# A nanobody against a putative zinc ribbon protein

The target is a putative zinc ribbon domain-containing protein from Bacteroidota.

Target sequence, possibly a single domain: MENKIICQSCGMPLDTEAVKGTEKNGLKSNEYCKYCYEDGTFKNPKMNLEDMENNVKNQMKKLELHEYAIQKAVNILPALKRWKSN

Starting nanobody, numbered sequentially along the chain: QVQLQESGGGLVQAGGSLRLSCTASGRDSRIKYEGWFRQAPGKDREFVAAIDLSDGSTDNAGSVKGRFTISRDNAKNTVYLQMNSLKPEDTAVYYCAALDFGDGGYYEGKYYWGQGTQVTVSS

Modelled complex:
Amino acid sequence: MENKIICQSCGMPLDTEAVKGTEKNGLKSNEYCKYCYEDGTFKNPKMNLEDMENNVKNQMKKLELHEYAIQKAVNILPALKRWKSN
Amino acid sequence: QVQLQESGGGLVQAGGSLRLSCTASGRDSRIKYEGWFRQAPGKDREFVAAIDLSDGSTDNAGSVKGRFTISRDNAKNTVYLQMNSLKPEDTAVYYCAALDFGDGGYYEGKYYWGQGTQVTVSS
Repeated sequence: MENKIICQSCGMPLDTEAVKGTEKNGLKSNEYCKYCYEDGTFKNPKMNLEDMENNVKNQMKKLELHEYAIQKAVNILPALKRWKSN
Repeated sequence: QVQLQESGGGLVQAGGSLRLSCTASGRDSRIKYEGWFRQAPGKDREFVAAIDLSDGSTDNAGSVKGRFTISRDNAKNTVYLQMNSLKPEDTAVYYCAALDFGDGGYYEGKYYWGQGTQVTVSS
């Protein structure tokens, strides 16, 4: 059974405290990573789902990941909390 | 720090098979992907195959699809590349690679590389 939590904005694993974003009270978020979320708000609040899909694609290409891995990561984004019902 | 050691390279006739192994060592490991790249003389390094360590899914370059299979033995911390139906164009130095997400995930991930193992396919 998989018990890993992932960023509900970009899909990145939240495996350590260091990768987590922060809530307004300074506590670590269990829902969003530090690249998406700080001080209780999204760092790119105007970004839409398509923008995030392109962002994830670009970051994974920089890491020389191949198209299957990229498509798998992009495919989960619409179901994440930030993007659901949009 | 992750250290990678390849083995299993060598000389083989076209149509033959080889199995490469890559054993990872190190304590501070948040490795997300492990895989293989190759570089032939005078060519750029190219992706060969990778395995996602979280769910075991695999990805292969089109040029080796159906001929090469990547797999992992988690107990031995070893990734294998089974290479079948080898062709002279598969001749290259094969590098094991591991992508460590660390604290940065896709934003600040770091590759670790082996020193490479030579595969030579004679016609």

Nothing here is measured in a lab: every structure and every effect comes from a computational prediction.

## CDR1 and the middle of CDR3

The first step swaps K to Y at position 32, in CDR1. The prediction places it about level with the starting design, which remains the incumbent. The lysine has no steady partner, whereas the tyrosine lies against target P13 and hydrogen bonds to target D15. Meanwhile, binder Y111 loses its hydrogen bond to the backbone of target L63, so gain and loss may cancel.

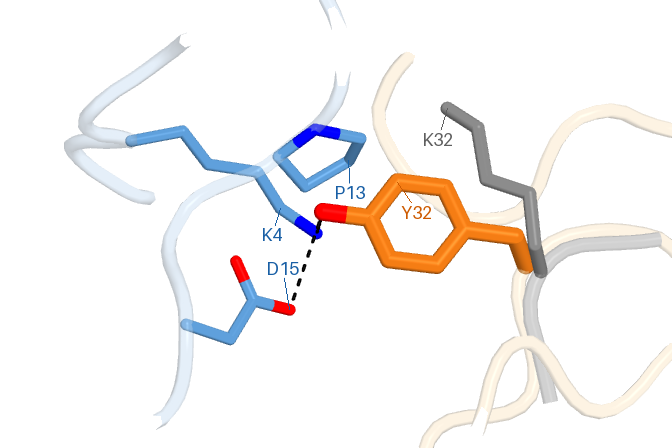
K to Y at position 32, with the old side chain gray, the new one orange, and target K4, P13 and D15 blue. Only one of the repeated predictions is pictured each time, with dashes for its possible hydrogen bonds; a bond that most other predictions lack is treated as absent in the text.

Next come G to D at position 104 and G to R at position 105, in CDR3. Edited this way, the nanobody is expected to bind far less strongly, and the pair is dropped. Both glycines graze target M12, with the first also near target Y35 and the second near target L63. The variant cannot be placed reliably. The loop may need glycine's small size or backbone freedom here, though either swap could be responsible.

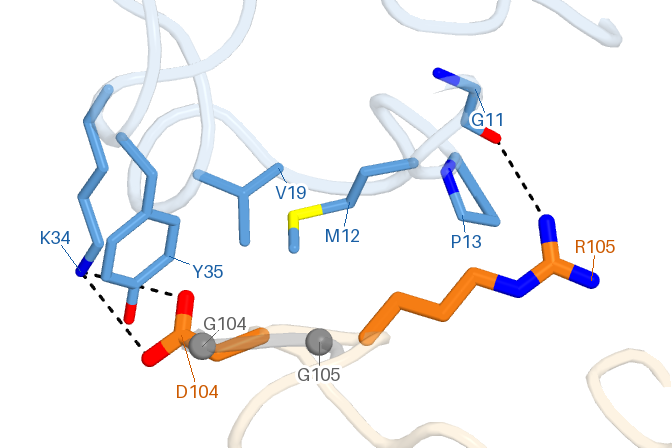
G to D at position 104 and G to R at position 105, beside target G11, M12, P13, V19, K34 and Y35.

Against the incumbent, D to V at position 103 with Y to S at position 107 is predicted to make a poorer binder, so neither is kept. Binder D103 hydrogen bonds to target T16, touches target A18 and uses its backbone to bond with target K34. Binder Y107 rests on target C10, M12, Y35 and Q59. No dependable arrangement emerges for the variant, but valine gives up side-chain hydrogen bonding and serine gives up a broad ring, and either loss could matter.

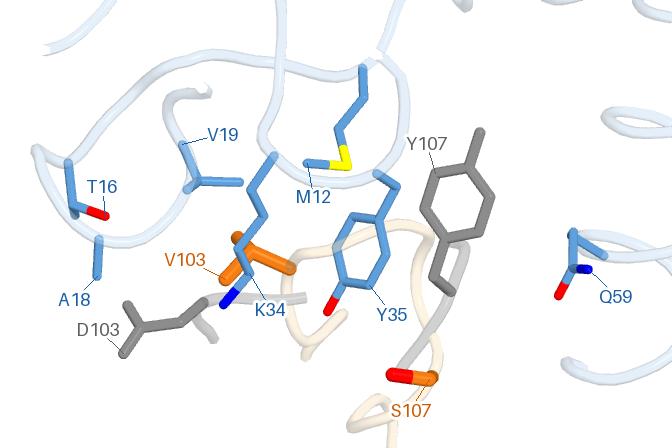
D to V at position 103 and Y to S at position 107, overlaid on the earlier pose near target M12, T16, A18, K34, Y35 and Q59.

Carrying S to P at position 57 and Y to F at position 107, the nanobody is predicted to be a weaker binder, and the incumbent stays. In CDR2, binder S57 sits against target Y68 and hydrogen bonds to target K72. Proline removes its hydroxyl and constrains the backbone, while phenylalanine keeps the ring at 107 but loses its polar tip. The modelled complex is too uncertain to show which matters more.

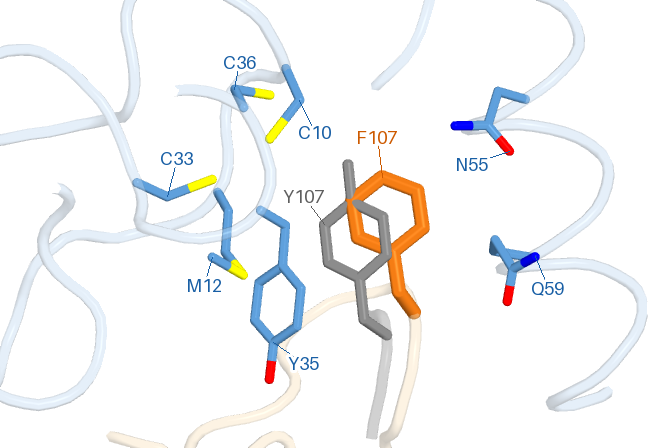
Y to F at position 107, among target C10, M12, Y35, N55 and Q59.

## Around target L65 and P13

The next step is Y to L at position 33, in CDR1. Modelling puts it below the incumbent, and the tyrosine is retained. That ring covers target L65 and A69, and the leucine variant has no trustworthy placement. Since leucine is also hydrophobic, this patch seems to need something more, perhaps the reach and flat face of a ring.

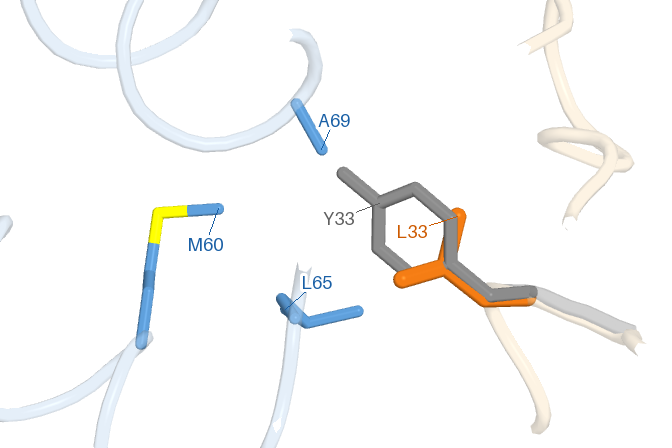
Y to L at position 33, overlaid on the earlier pose beside target M60, L65 and A69.

K to Y at position 32 now returns alongside A to N at position 50. With both swaps the nanobody is expected to bind more strongly, and it becomes the incumbent. Binder Y32 again meets target P13 and hydrogen bonds to target D15. In CDR2, N50 just brushes target L65, where alanine had no steady contact, and this time the binder's Y111 bond is not lost. Because Y32 alone made no clear difference, the asparagine appears to contribute, either by itself or together with the tyrosine. Its faint contact does not explain how.

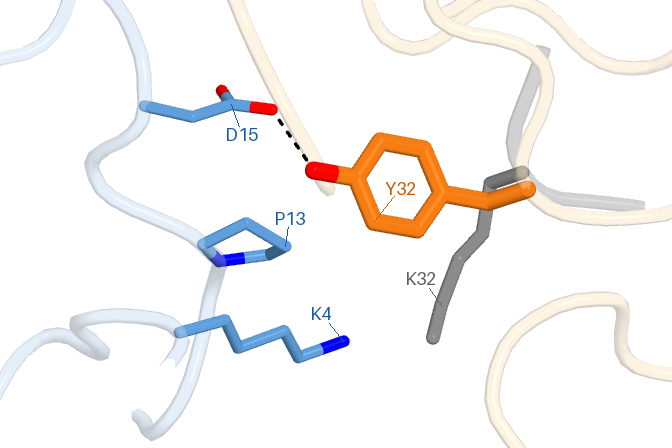
K to Y at position 32, with target K4, P13 and D15.

## The flanks of CDR3

Against this new incumbent, G to R at position 109 is predicted to leave a far poorer binder and is discarded. The glycine only skims target L63, and with arginine the complex has no convincing arrangement. A long, charged side chain may be hard to fit beside that leucine, or the loop may depend on a conformation that favors glycine.

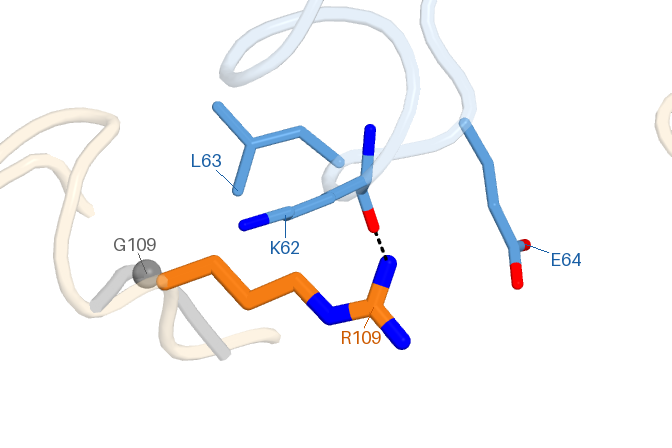
G to R at position 109, near target K62, L63 and E64.

With D to S at position 100, the nanobody is computed to be a stronger binder, and the swap is carried forward. Neither residue makes steady contact with the target, so the contacts offer no explanation. Removing a negative charge might help CDR3 settle between its binding neighbors, L99 and F101, but that is conjecture.

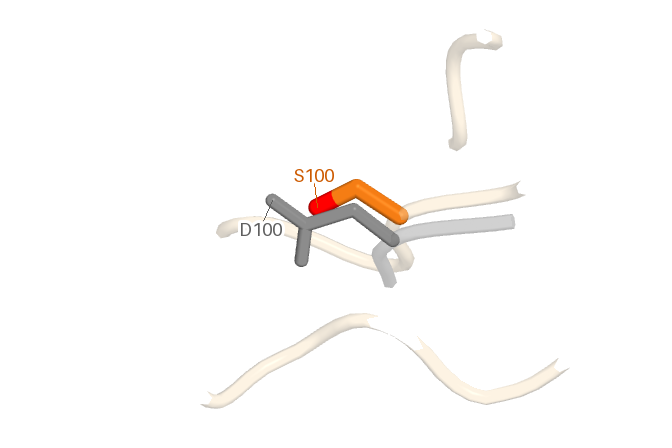
D to S at position 100, with no target residue near enough to draw.

The following step swaps G to P at position 109. It falls far below the incumbent in the prediction, and glycine stays. The light touch on target L63 gives way to a complex that cannot be modelled with confidence. Proline and arginine have little in common, so their shared result suggests that this position needs the compactness or flexibility of glycine.

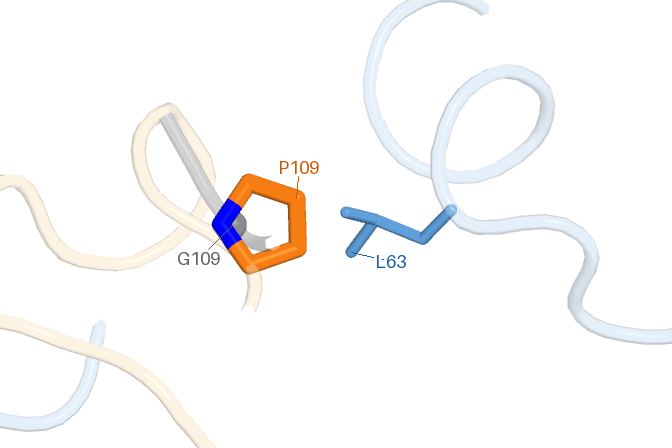
G to P at position 109, beside target L63.

## Polar contacts across the loops

Given R to N at position 30, the nanobody is expected to bind more strongly, and this version takes over as incumbent. The arginine lies against target D15 and T16 and forms a salt bridge with that aspartate, while the asparagine simply rests against it. Elsewhere, binder Y32 gains packing with target D15, binder D103 gains a hydrogen bond to target T16, and binder Y106 gains contact with target C10. The shorter side chain may let these residues seat better, outweighing the lost salt bridge.

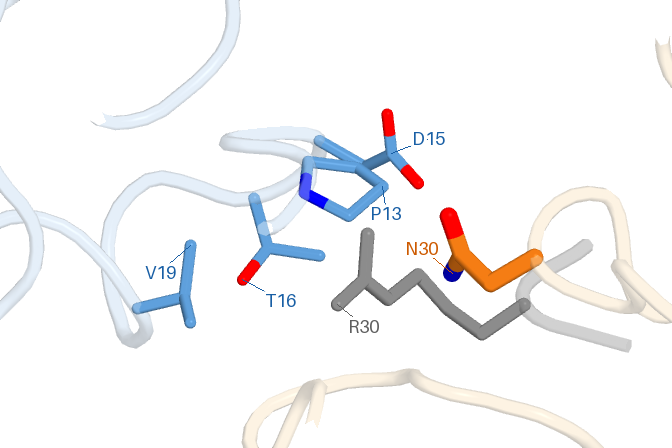
R to N at position 30, with target P13, D15, T16 and V19.

In CDR2, D to W at position 59 is predicted to give a far poorer binder and is not adopted. The aspartate sits against target H66 and Y68 and hydrogen bonds to the backbone of target E67 and Y68. Tryptophan keeps the packing and reaches target A69, but those bonds disappear, as does the contact of binder S57 with target Y68. A target helix begins here, and its exposed backbone amides probably suit a small carboxylate much better than a bulky ring.

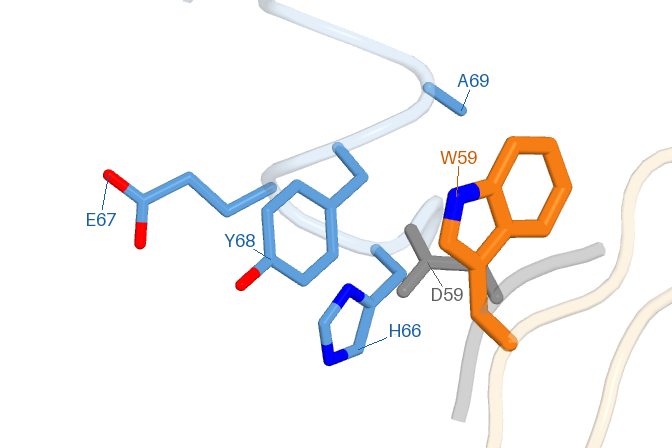
D to W at position 59, facing target H66, E67, Y68 and A69.

Carrying E to F at position 108, the nanobody is modelled as a much weaker binder, so the glutamate remains. Both side chains lie against target Y35, but only glutamate hydrogen bonds to it. Other CDR3 contacts go too: the backbone bond from binder D103 to target K34, binder Y107 against target C10, and binder Y111 against target L63. The glutamate's bond may therefore help hold the whole loop in register.

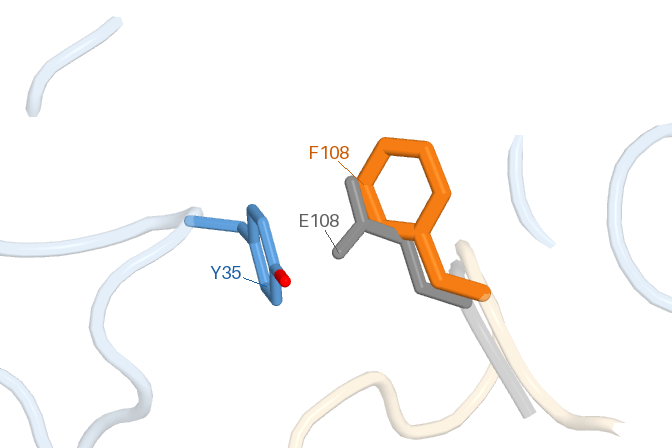
E to F at position 108, next to target Y35.

## The surface around target C10 and M12

This step combines S to G at position 29 with Y to F at position 107. The calculation places the pair far below the incumbent, and both are dropped. Position 29 loses a marginal contact with target K4. In the incumbent, binder Y107 hydrogen bonds to target N55; phenylalanine loses that bond and the contact with target C10, while staying on target M12, Y35 and Q59. Binder Y106 picks up target Q59 but lets go of target G11, and binder N30 leaves target D15. The missing hydroxyl is a plausible cause, although this swap is never tested alone.

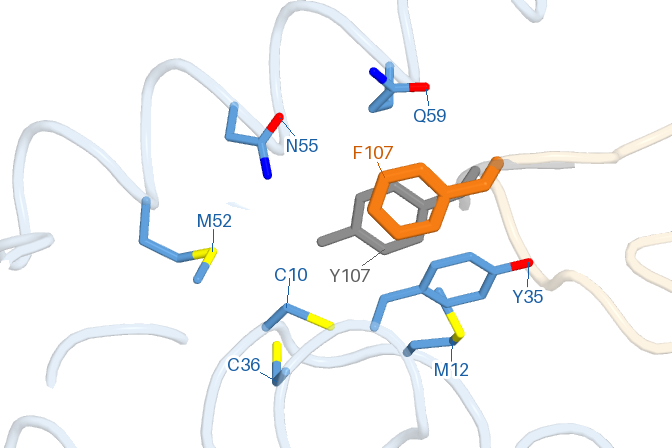
Y to F at position 107, surrounded by target C10, M12, Y35, N55 and Q59.

With just Y to N at position 107, the nanobody is expected to bind far less strongly, and the tyrosine stays. Of the ring's partners, asparagine keeps only target Y35. Binder Y106 loses target C10 and its bond to the target G11 backbone, and binder N30 loses target D15. New contacts, from binder D59 to the target A69 backbone and from binder F101 to target L63, do not compensate. A short polar group apparently cannot span the surface that tyrosine covers.

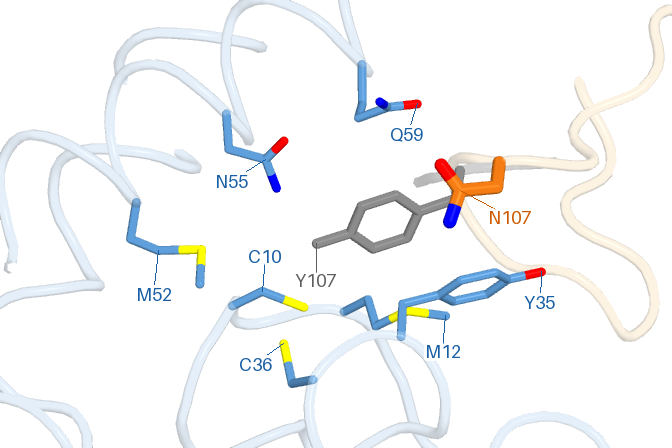
Y to N at position 107, with target C10, M12, Y35, N55 and Q59.

Together, S to I at position 57 and Y to D at position 106 are predicted to leave a far poorer binder, and the incumbent is unchanged. Binder Y106 nestles among target C10, G11, M12, V56 and M60, hydrogen bonding to the backbone of that glycine. Aspartate would bring a charge to this largely nonpolar site, while isoleucine cannot make the serine's bond to target K72. Both are reasonable suspects, but the variant has no reliable geometry to inspect.

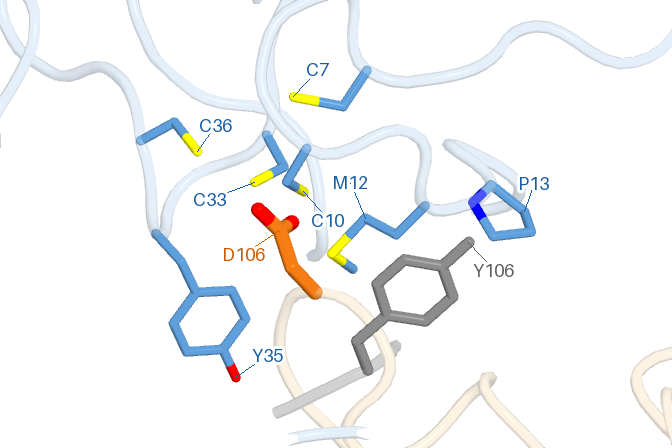
Y to D at position 106, overlaid on the earlier pose near target C7, C10, M12, P13 and Y35.

## Along the target from V56 to Y68

The next pair is N to R at position 50 and Y to H at position 111. Its predicted binding is far below the incumbent's, and neither swap is kept. Arginine makes fuller contact with target L65 than asparagine does and bonds to the backbone of target E64. Histidine still touches target L63 but lacks the tyrosine's bond to its backbone. Binder N30 and Y32 also lose their packing against target D15, and binder S57 against target Y68. The local gain may come at the cost of the overall fit, though the two swaps cannot be separated.

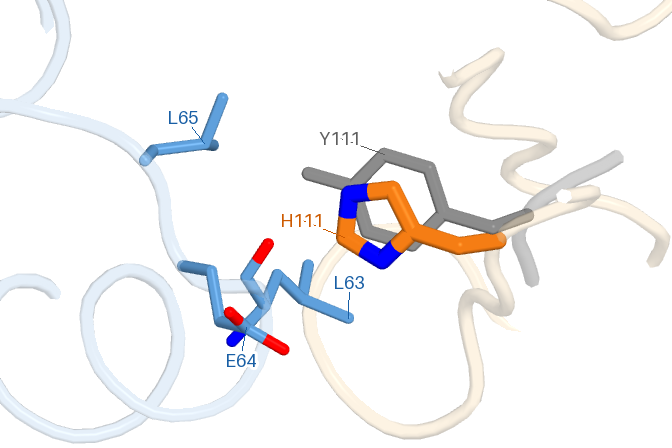
Y to H at position 111, beside target L63, E64 and L65.

After T to E at position 58, the nanobody is expected to bind about as strongly as before, and the incumbent keeps its threonine. Either side chain only grazes target Y68. This position seems to contribute little directly, even though both its neighbors make hydrogen bonds to the target.

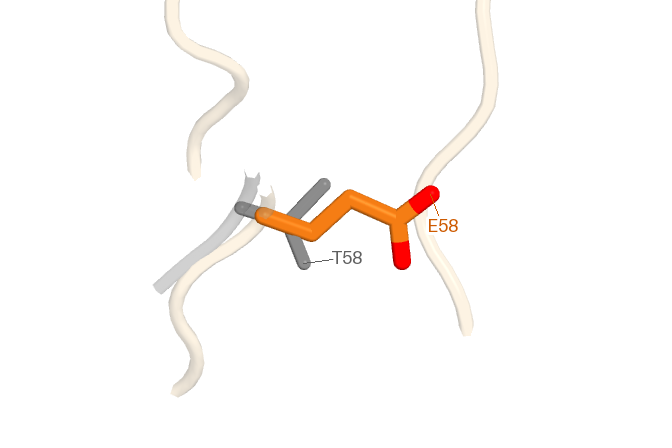
T to E at position 58, with no target residue close enough to be shown.

Against the incumbent, Y to F at position 106 is predicted to make a poorer binder and is set aside. Phenylalanine keeps target M12, V56 and M60, but trades target C10 and G11, including the backbone hydrogen bond, for target Q59 and L63. The binder's backbone forms new bonds, from positions 106 and 107 to target Q59 and from 104 to target Y35. However, binder N30 and Y32 no longer pack against target D15, and binder D103 loses its bond to target T16. The hydroxyl probably anchors the ring in a position that suits the rest of the interface.

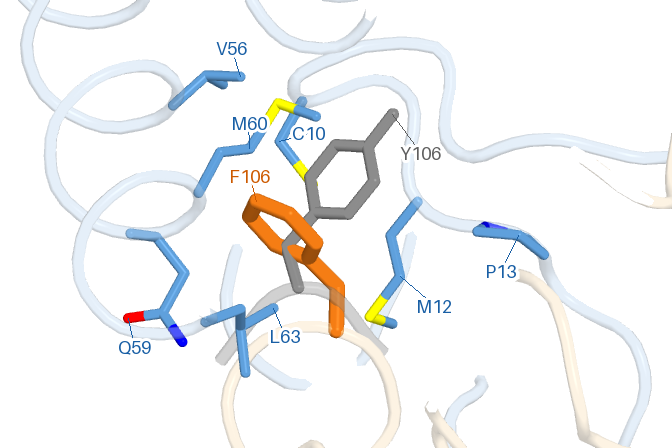
Y to F at position 106, among target C10, M12, V56, Q59, M60 and L63.

## The interface as a whole

The best design carries R to N at position 30, K to Y at position 32, A to N at position 50 and D to S at position 100. It is predicted to bind far better than the start, with moderate confidence in the modelled interface.

Final sequence: QVQLQESGGGLVQAGGSLRLSCTASGRDSNIYYEGWFRQAPGKDREFVANIDLSDGSTDNAGSVKGRFTISRDNAKNTVYLQMNSLKPEDTAVYYCAALSFGDGGYYEGKYYWGQGTQVTVSS

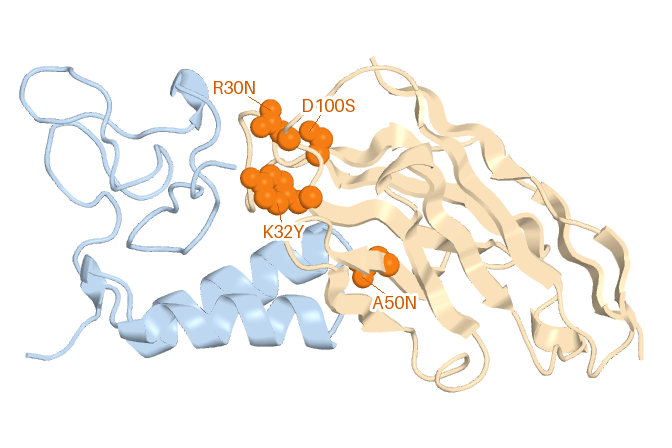
The final complex, with the target pale blue, the binder pale orange and the side chains that differ from the start as orange spheres.

The predictions favor tyrosines at binder positions 106 and 107, with their rings on the surface around target M12 and hydrogen bonds to the target G11 backbone and target N55. They also favor acidic hydrogen bond acceptors at 108, facing target Y35, and at 59, facing the helix that starts at target E67. Over target L65 and A69, tyrosine at 33 does better than leucine.

Binder D52 and D55 form salt bridges with target K72, and framework R45 with target E64, but these are untested. Binder S57, D103 and Y111 add hydrogen bonds, and are changed only in pairs that fare worse.

The gains come from around these anchors: asparagine at 30 near target D15, tyrosine at 32 together with asparagine at 50, and serine at 100 away from direct contact. The predictions argue against trading the acids at 59 and 108 for aromatic bulk, trimming the central tyrosines, or replacing the glycine at 109 or the glycine pair at 104 and 105.